# Nanobody swaps against a DUF302 domain-containing protein

Target, a DUF302 domain-containing protein from Acidithiobacillus: MNDKNVRGLQQWVSSIGPDVLVTRMEAQLEKSRFTLFGRIDHAHAARSAGLFLPFCTVLIFGRPSGGTELMRVFPTLAIDLPSKILVYQREADVSVVAFTDLSYTVERHGLQGDRLLAQVDAFDREVHTIISTVLTDSG

Starting nanobody binder, numbered sequentially along the chain: QVQLQESGGGLVQPGGSLRLSCAASGSISSIRMMGWYRQPPGKQREWVATILSFGKINYADSVKGRFAISRDNAKNTVYLQMNDLKPEDTAVYYCNANTNLDLSWGQGTQVTVSS

This is the structural model for those sequences.
């Protein structure tokens, strides 16, 4: 149960079921022309090891063109890309959507330059908008 | 924690206008998204409008062009300007705020559109 701030991690609380949030998130990412590279179902992995973890799924996504541009300048970013969205169940009827801002990630690797920072900020705002749409979608 | 207080509801004739206010207090710097929802009589609560901290705005199709959400950062207040009101807009209107770790709701304000 993590109900504390995590550096660089943005978290949104919702009463919508986490499976519904994942389905909506995948649809919204595709609509926004992101590539979905995959997902990691940590709860399933735990069950396969004979353990229990509440719903906990990571969506791995991005646009290769944007990622390639950044990695050309900062090859070390490849260890932290593509971007990821986490959906997990914190409590019954309480779901959380989490996203590490790309601005935080690129700062960790020493990114400089107003133009590149503006592009990264625009990407983060796009992801925040997608998340807000998923949280307010009635259907 | 964030506390929310709605105001501005009332009785109005069809075609009329109302402005709702949602004043936020407490840990307001953590608010990343605020929204308006409404619960019509006998129905489930439905989304109306959202404003993100960097200014992005979205509306439900049913209110687009008639309602406008805005924010006054100096007063920590979000507004919902409701124009061309129709009987189907009759509802209790709720404000909410999503912070990094919490989802807060106001207690609601009644809007009744009736001749």
């Amino acid at each position: 149960m993590n109900d504390k701030n995590v550096r660089g991690l943005q978290q949104w609380v919702s009463s919508i079921g986490p499976d519904v949030l994942v389905t909506r998130m995948e649809a919204q990412l595709e609509k926004s022309r992101f590539t979905l590279f995959g997902r990691i179902d940590h709860a399933h992995a735990a069950r396969s090891a004979g353990l229990f973890l509440p719903f906990c799924t990571v969506l791995i996504f991005g646009r290769p063109s944007g990622g390639t541009e950044l990695m050309r300048v900062f090859p070390t970013l490849a260890i932290d890309l593509p971007s990821k969205i986490l959906v997990y169940q914190r409590e019954a009827d309480v779901s959380v959507v989490a996203f590490t801002d790309l601005s935080y990630t690129v700062e960790r690797h020493g990114l400089q330059g107003d133009r590149l920072l503006a592009q990264v900020d625009a990407f983060d705002r796009e992801v925040h908008t997608i998340i807000s749409t998923v949280l307010t979608d009635s259907g | 924690q964030v506390q929310l207080q709605e105001s501005g509801g009332g009785l109005v004739q069809p075609g009329g206008s109302l402005r709702l206010s949602c004043a936020a207090s407490g840990s307001i710097s953590s608010i990343r998204m605020m929204g308006w929802y409404r619960q019509p009589p006998g129905k489930q609560r439905e989304w109306v409008a959202t404003i993100l901290s960097f200014g992005k705005i979205n509306y439900a199709d049913s209110v687009k062009g008639r309602f406008a959400i805005s924010r006054d950062n100096a007063k920590n207040t979000v507004y919902l300007q409701m124009n061309d009101l129709k009987p189907e807009d009759t509802a209790v209107y709720y404000c909410n705020a999503n912070t990094n770790l919490d989802l807060s709701w106001g207690q609601g304000t009644q809007v009744t559109v009736s001749s």

All structures and binding outcomes here are computed predictions, not laboratory measurements.

## Step 1: L52H/L103A

Is L52H/L103A bad news for predicted binding?

Result: Yes, predicted binding suffers greatly. Binder L52 in CDR2 rests against target H128 and S132, and binder L103 in CDR3 against target V13. The variant cannot be placed reliably, and neither swap can be blamed alone. The starting design remains the current lead.

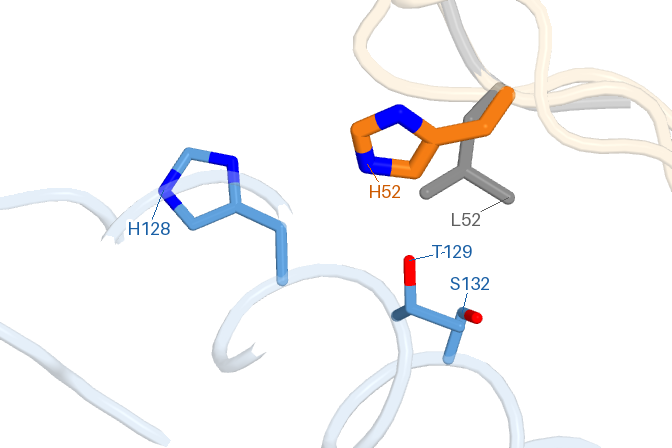
L52H overlaid on the earlier pose near target H128, T129 and S132, with the old side chain gray, the new orange and target residues blue. In every panel, a dashed line is a polar contact in that particular model; a bond that most other predictions lack is treated as absent in the text.

## Step 2: L101A/L103I

Which label fits L101A/L103I: beneficial, detrimental or neutral?

Result: Detrimental to predicted binding. Binder L101 in CDR3 touches target D3 and K4. Alanine may lose that reach, while isoleucine may fit target V13 differently, but the new pose is uncertain. Neither swap is kept.

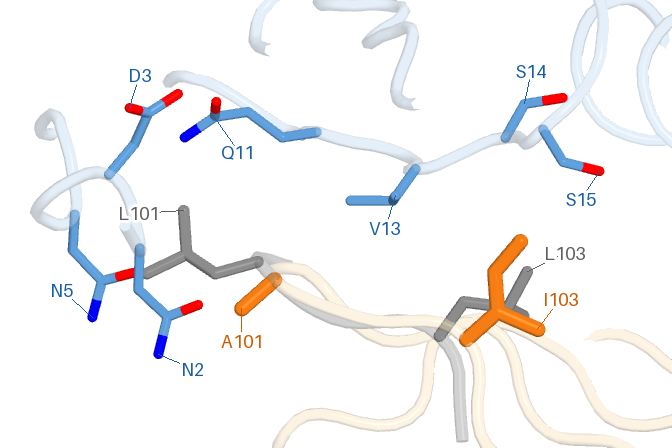
L101A/L103I with target N2, D3, N5, Q11, V13, S14 and S15.

## Step 3: L52A

Is L52A favourable or unfavourable for binding?

Result: Strongly unfavourable in the prediction. No dependable pose emerges, and the current lead stays. Alanine is probably too short to replace leucine against the target helix at H128 and S132.

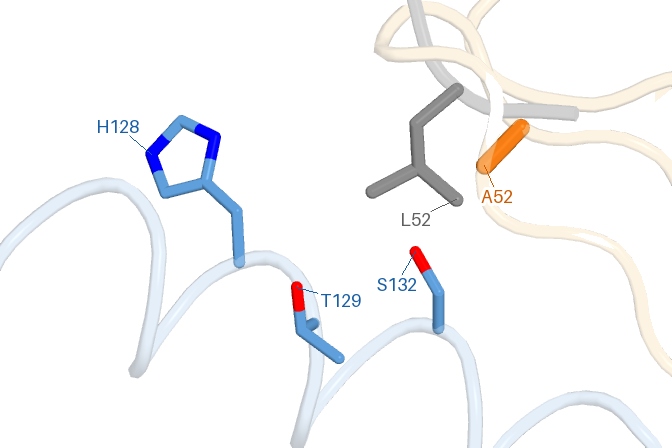
L52A with target H128, T129 and S132.

## Step 4: F54L

How does F54L alter the interaction with the target?

Result: The predicted interaction is greatly diminished. Binder F54 in CDR2 lies against target R125 and H128, whose flat groups can suit an aromatic ring. Leucine lacks that ring, perhaps explaining its uncertain placement. F54 stays.

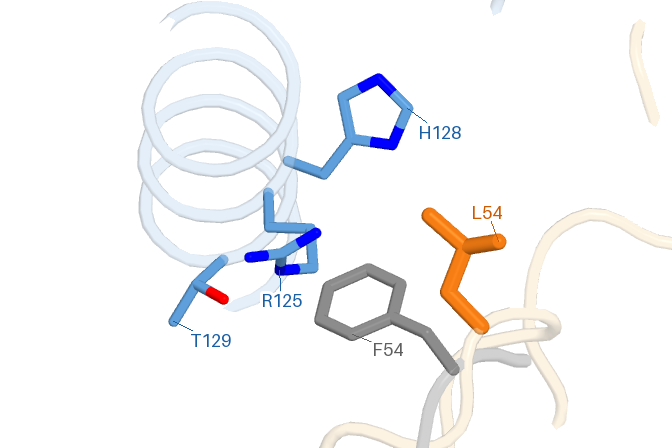
F54L with target R125, H128 and T129.

## Step 5: N58T

Is N58T bad news for predicted binding?

Result: No, good news: predicted binding rises. Binder N58 in CDR2 only grazes target S132 and T133, and threonine makes no lasting contact. Elsewhere, binder N100 gains packing against target Q11, though the contacts do not clearly explain the improvement. N58T joins the current lead.

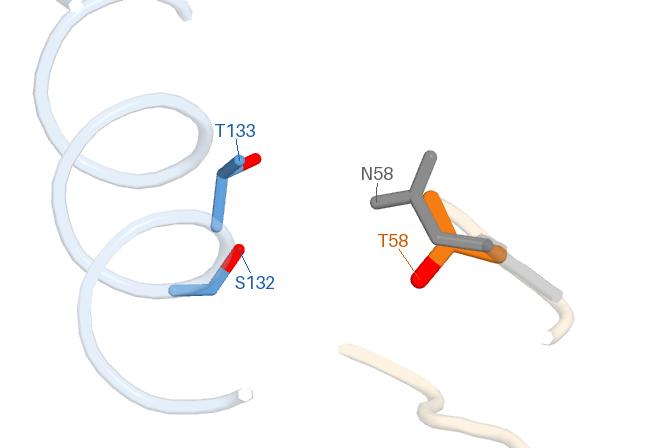
N58T with target S132 and T133.

## Step 6: N98S/N100G

Which label fits N98S/N100G: beneficial, detrimental or neutral?

Result: Highly detrimental to predicted binding. In CDR3, binder N98 touches target W12 and hydrogen-bonds to the target V13 backbone, while binder N100 bonds to target N5 and the Q11 backbone. Smaller residues may break this network, though no reliable pose confirms it. Both asparagines stay.

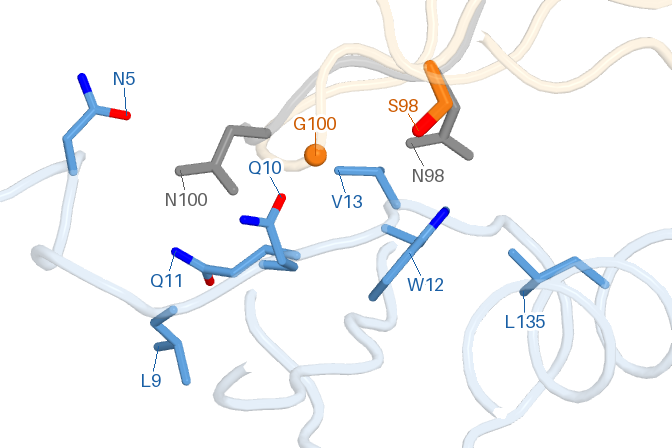
N98S/N100G overlaid on the earlier pose, with target residues including N5, Q11, W12 and V13.

## Step 7: F54Y

Is F54Y favourable or unfavourable for binding?

Result: Predicted to be very unfavourable. Tyrosine keeps the ring, yet the variant finds no convincing pose. Its hydroxyl may be hard to accommodate beside target R125 and H128. Together with F54L, this suggests a close fit for phenylalanine, which stays.

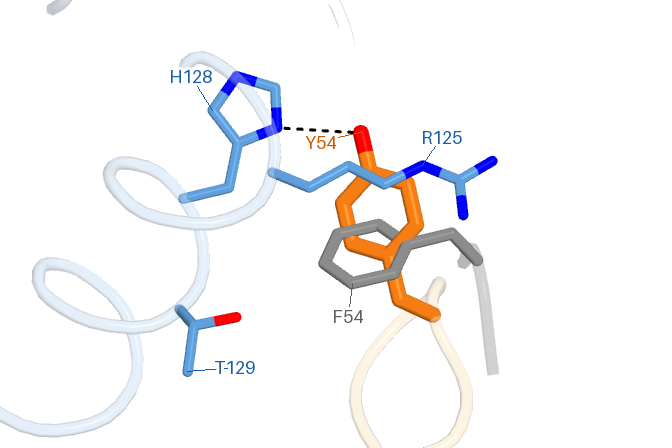
F54Y with target R125, H128 and T129.

## Step 8: R32Y/M33F

How does R32Y/M33F alter the interaction with the target?

Result: The predicted interaction is greatly enhanced. In CDR1, binder Y32 keeps arginine's hydrogen bond to target Q10 and its packing against Q10 and W12. It also touches target Q11 and bonds to its backbone. Binder F33, like methionine, meets target W12, S132 and L135.

Binder L101 gains packing and a backbone-to-backbone hydrogen bond with target Q11, while binder N100 loses its packing there. The rings may fit better around target W12, but their contributions cannot be separated. Both enter the current lead.

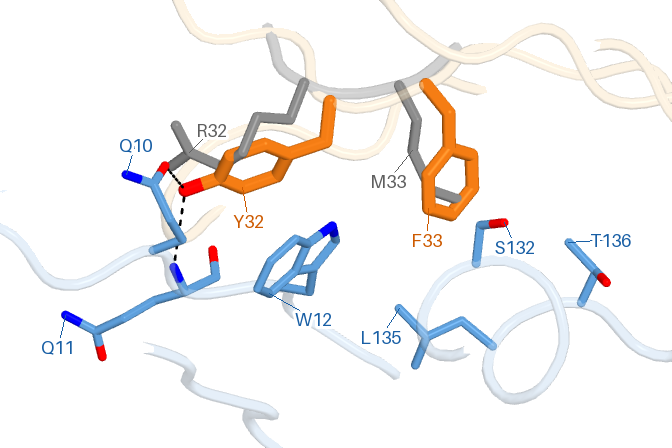
R32Y/M33F with target Q10, Q11, W12, S132, L135 and T136.

## Step 9: D102T/L103M

Is D102T/L103M bad news for predicted binding?

Result: No, the prediction is about neutral. Binder position 102 in CDR3 only brushes target V13 before and after, and methionine takes over leucine's contact with that valine. The current lead is unchanged.

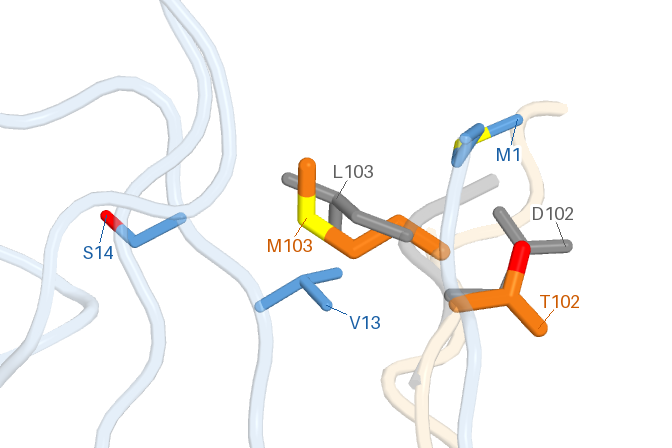
D102T/L103M with target M1, V13 and S14.

## Step 10: L52Y/L101R

Which label fits L52Y/L101R: beneficial, detrimental or neutral?

Result: Severely detrimental, as modelled. Binder L52 now sits against target H128, T129 and S132, and binder L101 against target K4, N5 and Q11. Tyrosine may crowd the helix, and arginine may repel target K4 and R90, but no trustworthy pose settles this. Both swaps are dropped.

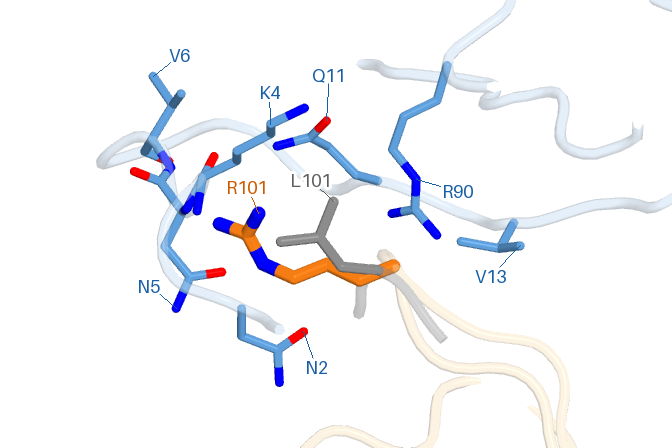
L101R overlaid on the earlier pose, with target residues including K4, N5, Q11 and R90.

## Step 11: L101N/L103E

Is L101N/L103E favourable or unfavourable for binding?

Result: Favourable in the prediction. Binder L101 can hydrogen-bond only through its backbone, to target Q11 and R90. Asparagine keeps the Q11 bond, and its side chain bonds to target N5, R90 and the K4 backbone, which plausibly suits this polar patch.

Binder E103 only skims target V13, where leucine packed, and binder Y32 loses its bond to target Q10 and its packing against Q11. Neither swap is tested alone, and both join the current lead.

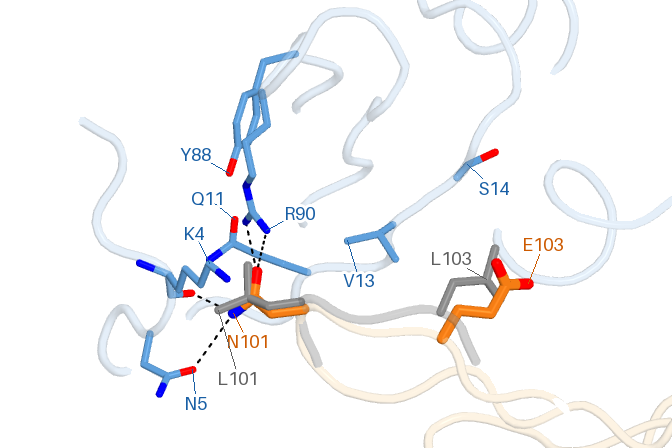
L101N/L103E with target residues including K4, N5, Q11, V13 and R90.

## Step 12: F33M/L52Y

How does F33M/L52Y alter the interaction with the target?

Result: The predicted interaction is sharply diminished. Binder F33 covers target W12, S132, L135 and T136. Methionine may cover less, and tyrosine may overfill leucine's place on the helix. The pose is unresolved, and the current lead stands.

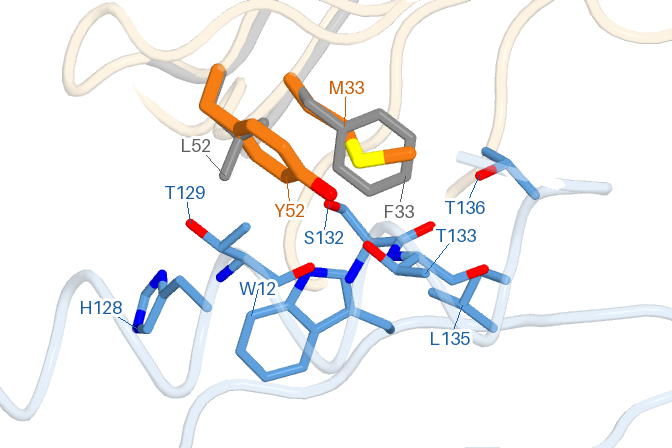
F33M/L52Y overlaid on the earlier pose, with target residues including W12, H128, S132 and L135.

## Step 13: L52Y/E103L

Is L52Y/E103L bad news for predicted binding?

Result: Yes, predicted binding suffers heavily. Earlier leads accommodate binder L103 against target V13, so tyrosine beside target H128, T129 and S132 is the likelier cause. No reliable pose shows this, and neither swap is kept.

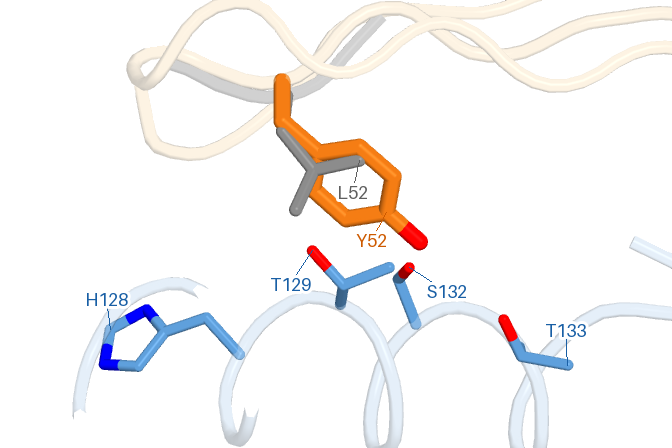
L52Y overlaid on the earlier pose near target H128, T129, S132 and T133.

## Step 14: Y32N/D102K

Which label fits Y32N/D102K: beneficial, detrimental or neutral?

Result: Strongly detrimental to predicted binding. Binder N32 still touches target W12 and bonds to the Q11 backbone, but trades packing against target Q10 for a hydrogen bond. Binder K102, like aspartate, hardly reaches target V13.

Binder N100 loses its bond to the target Q11 backbone, and binder N101 loses its contacts with target K4 while gaining a backbone bond to target R90. Either swap might unsettle CDR3. The current lead stays.

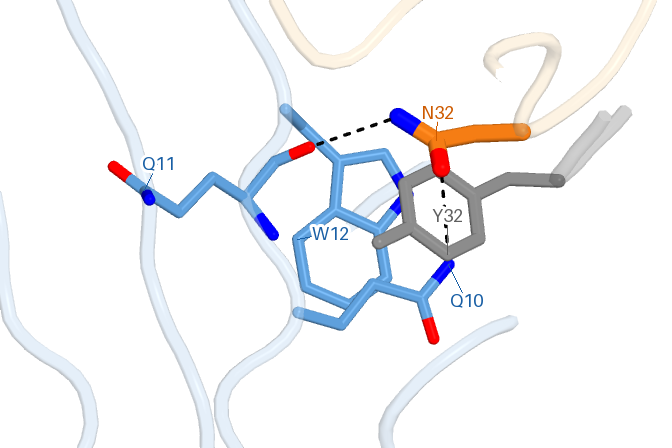
Y32N with target Q10, Q11 and W12.

## Step 15: L52Y/N100H

Is L52Y/N100H favourable or unfavourable for binding?

Result: Very unfavourable, as computed. Histidine may disrupt binder N100's bonds to target N5 and the Q11 backbone, while tyrosine may again crowd the helix. With placement uncertain, the cause stays open. Both swaps are discarded.

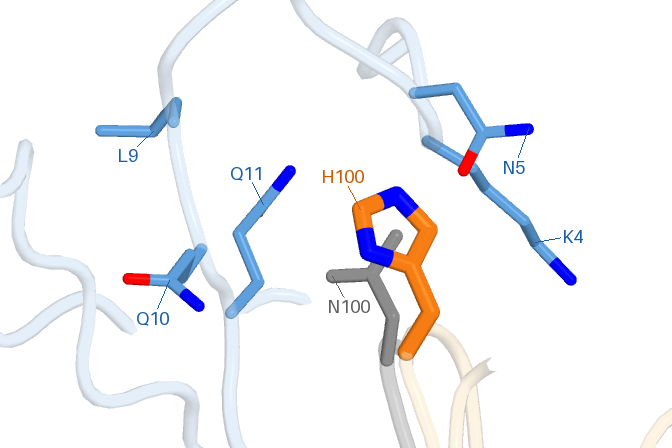
N100H overlaid on the earlier pose near target K4, N5, L9, Q10 and Q11.

## Step 16: K56F/N98K

How does K56F/N98K alter the interaction with the target?

Result: The predicted interaction is much diminished. Binder K56 in CDR2 leans on target T129, and binder N98 on target W12. A rigid ring or a long charged chain may fit these spots poorly, but there is no dependable pose to check. The current lead holds.

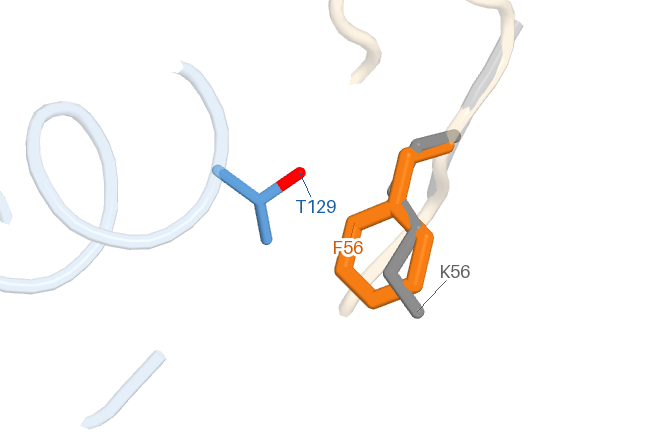
K56F overlaid on the earlier pose near target T129.

## The design with R32Y/M33F/N58T/L101N/L103E

The best design overall carries the swaps from steps 5, 8 and 11. It has a confidently modelled interface and is predicted to bind far better than the start.

Final sequence: QVQLQESGGGLVQPGGSLRLSCAASGSISSIYFMGWYRQPPGKQREWVATILSFGKITYADSVKGRFAISRDNAKNTVYLQMNDLKPEDTAVYYCNANTNNDESWGQGTQVTVSS

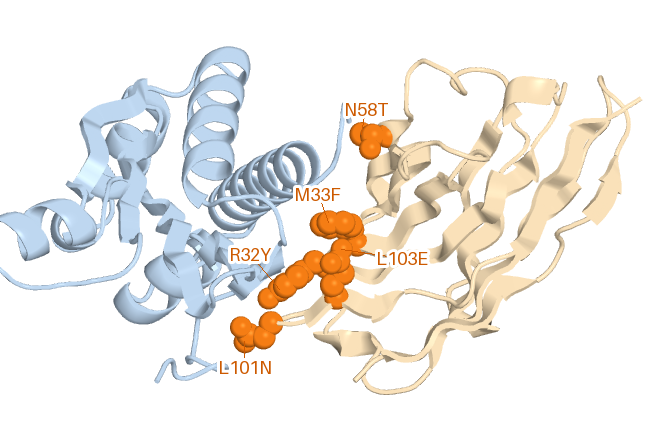
The whole final complex, target pale blue and binder pale orange, with side chains that differ from the start as orange spheres.

## What this target wants from a binder

The predictions favour the aromatic binder pair Y32 and F33 around target W12. Along the target helix, they favour a medium-sized hydrophobic leucine at binder position 52 and phenylalanine's plain ring at 54, supported by binder K56 on target T129 and framework W47 on target T136.

In CDR3, they favour compact amides: binder N98 against target W12, and binder N100 and N101 hydrogen-bonding into the patch of target K4, N5, Q11 and R90. Threonine is preferred at binder position 58 despite making no steady contact, and positions 102 and 103 appear to tolerate some variation.

The predictions argue most directly against shrinking binder L52 to alanine or replacing F54 with leucine or tyrosine. Rings at 52, asparagine at 32 and replacements for N98 or N100 also look best avoided, although that evidence comes only from paired swaps.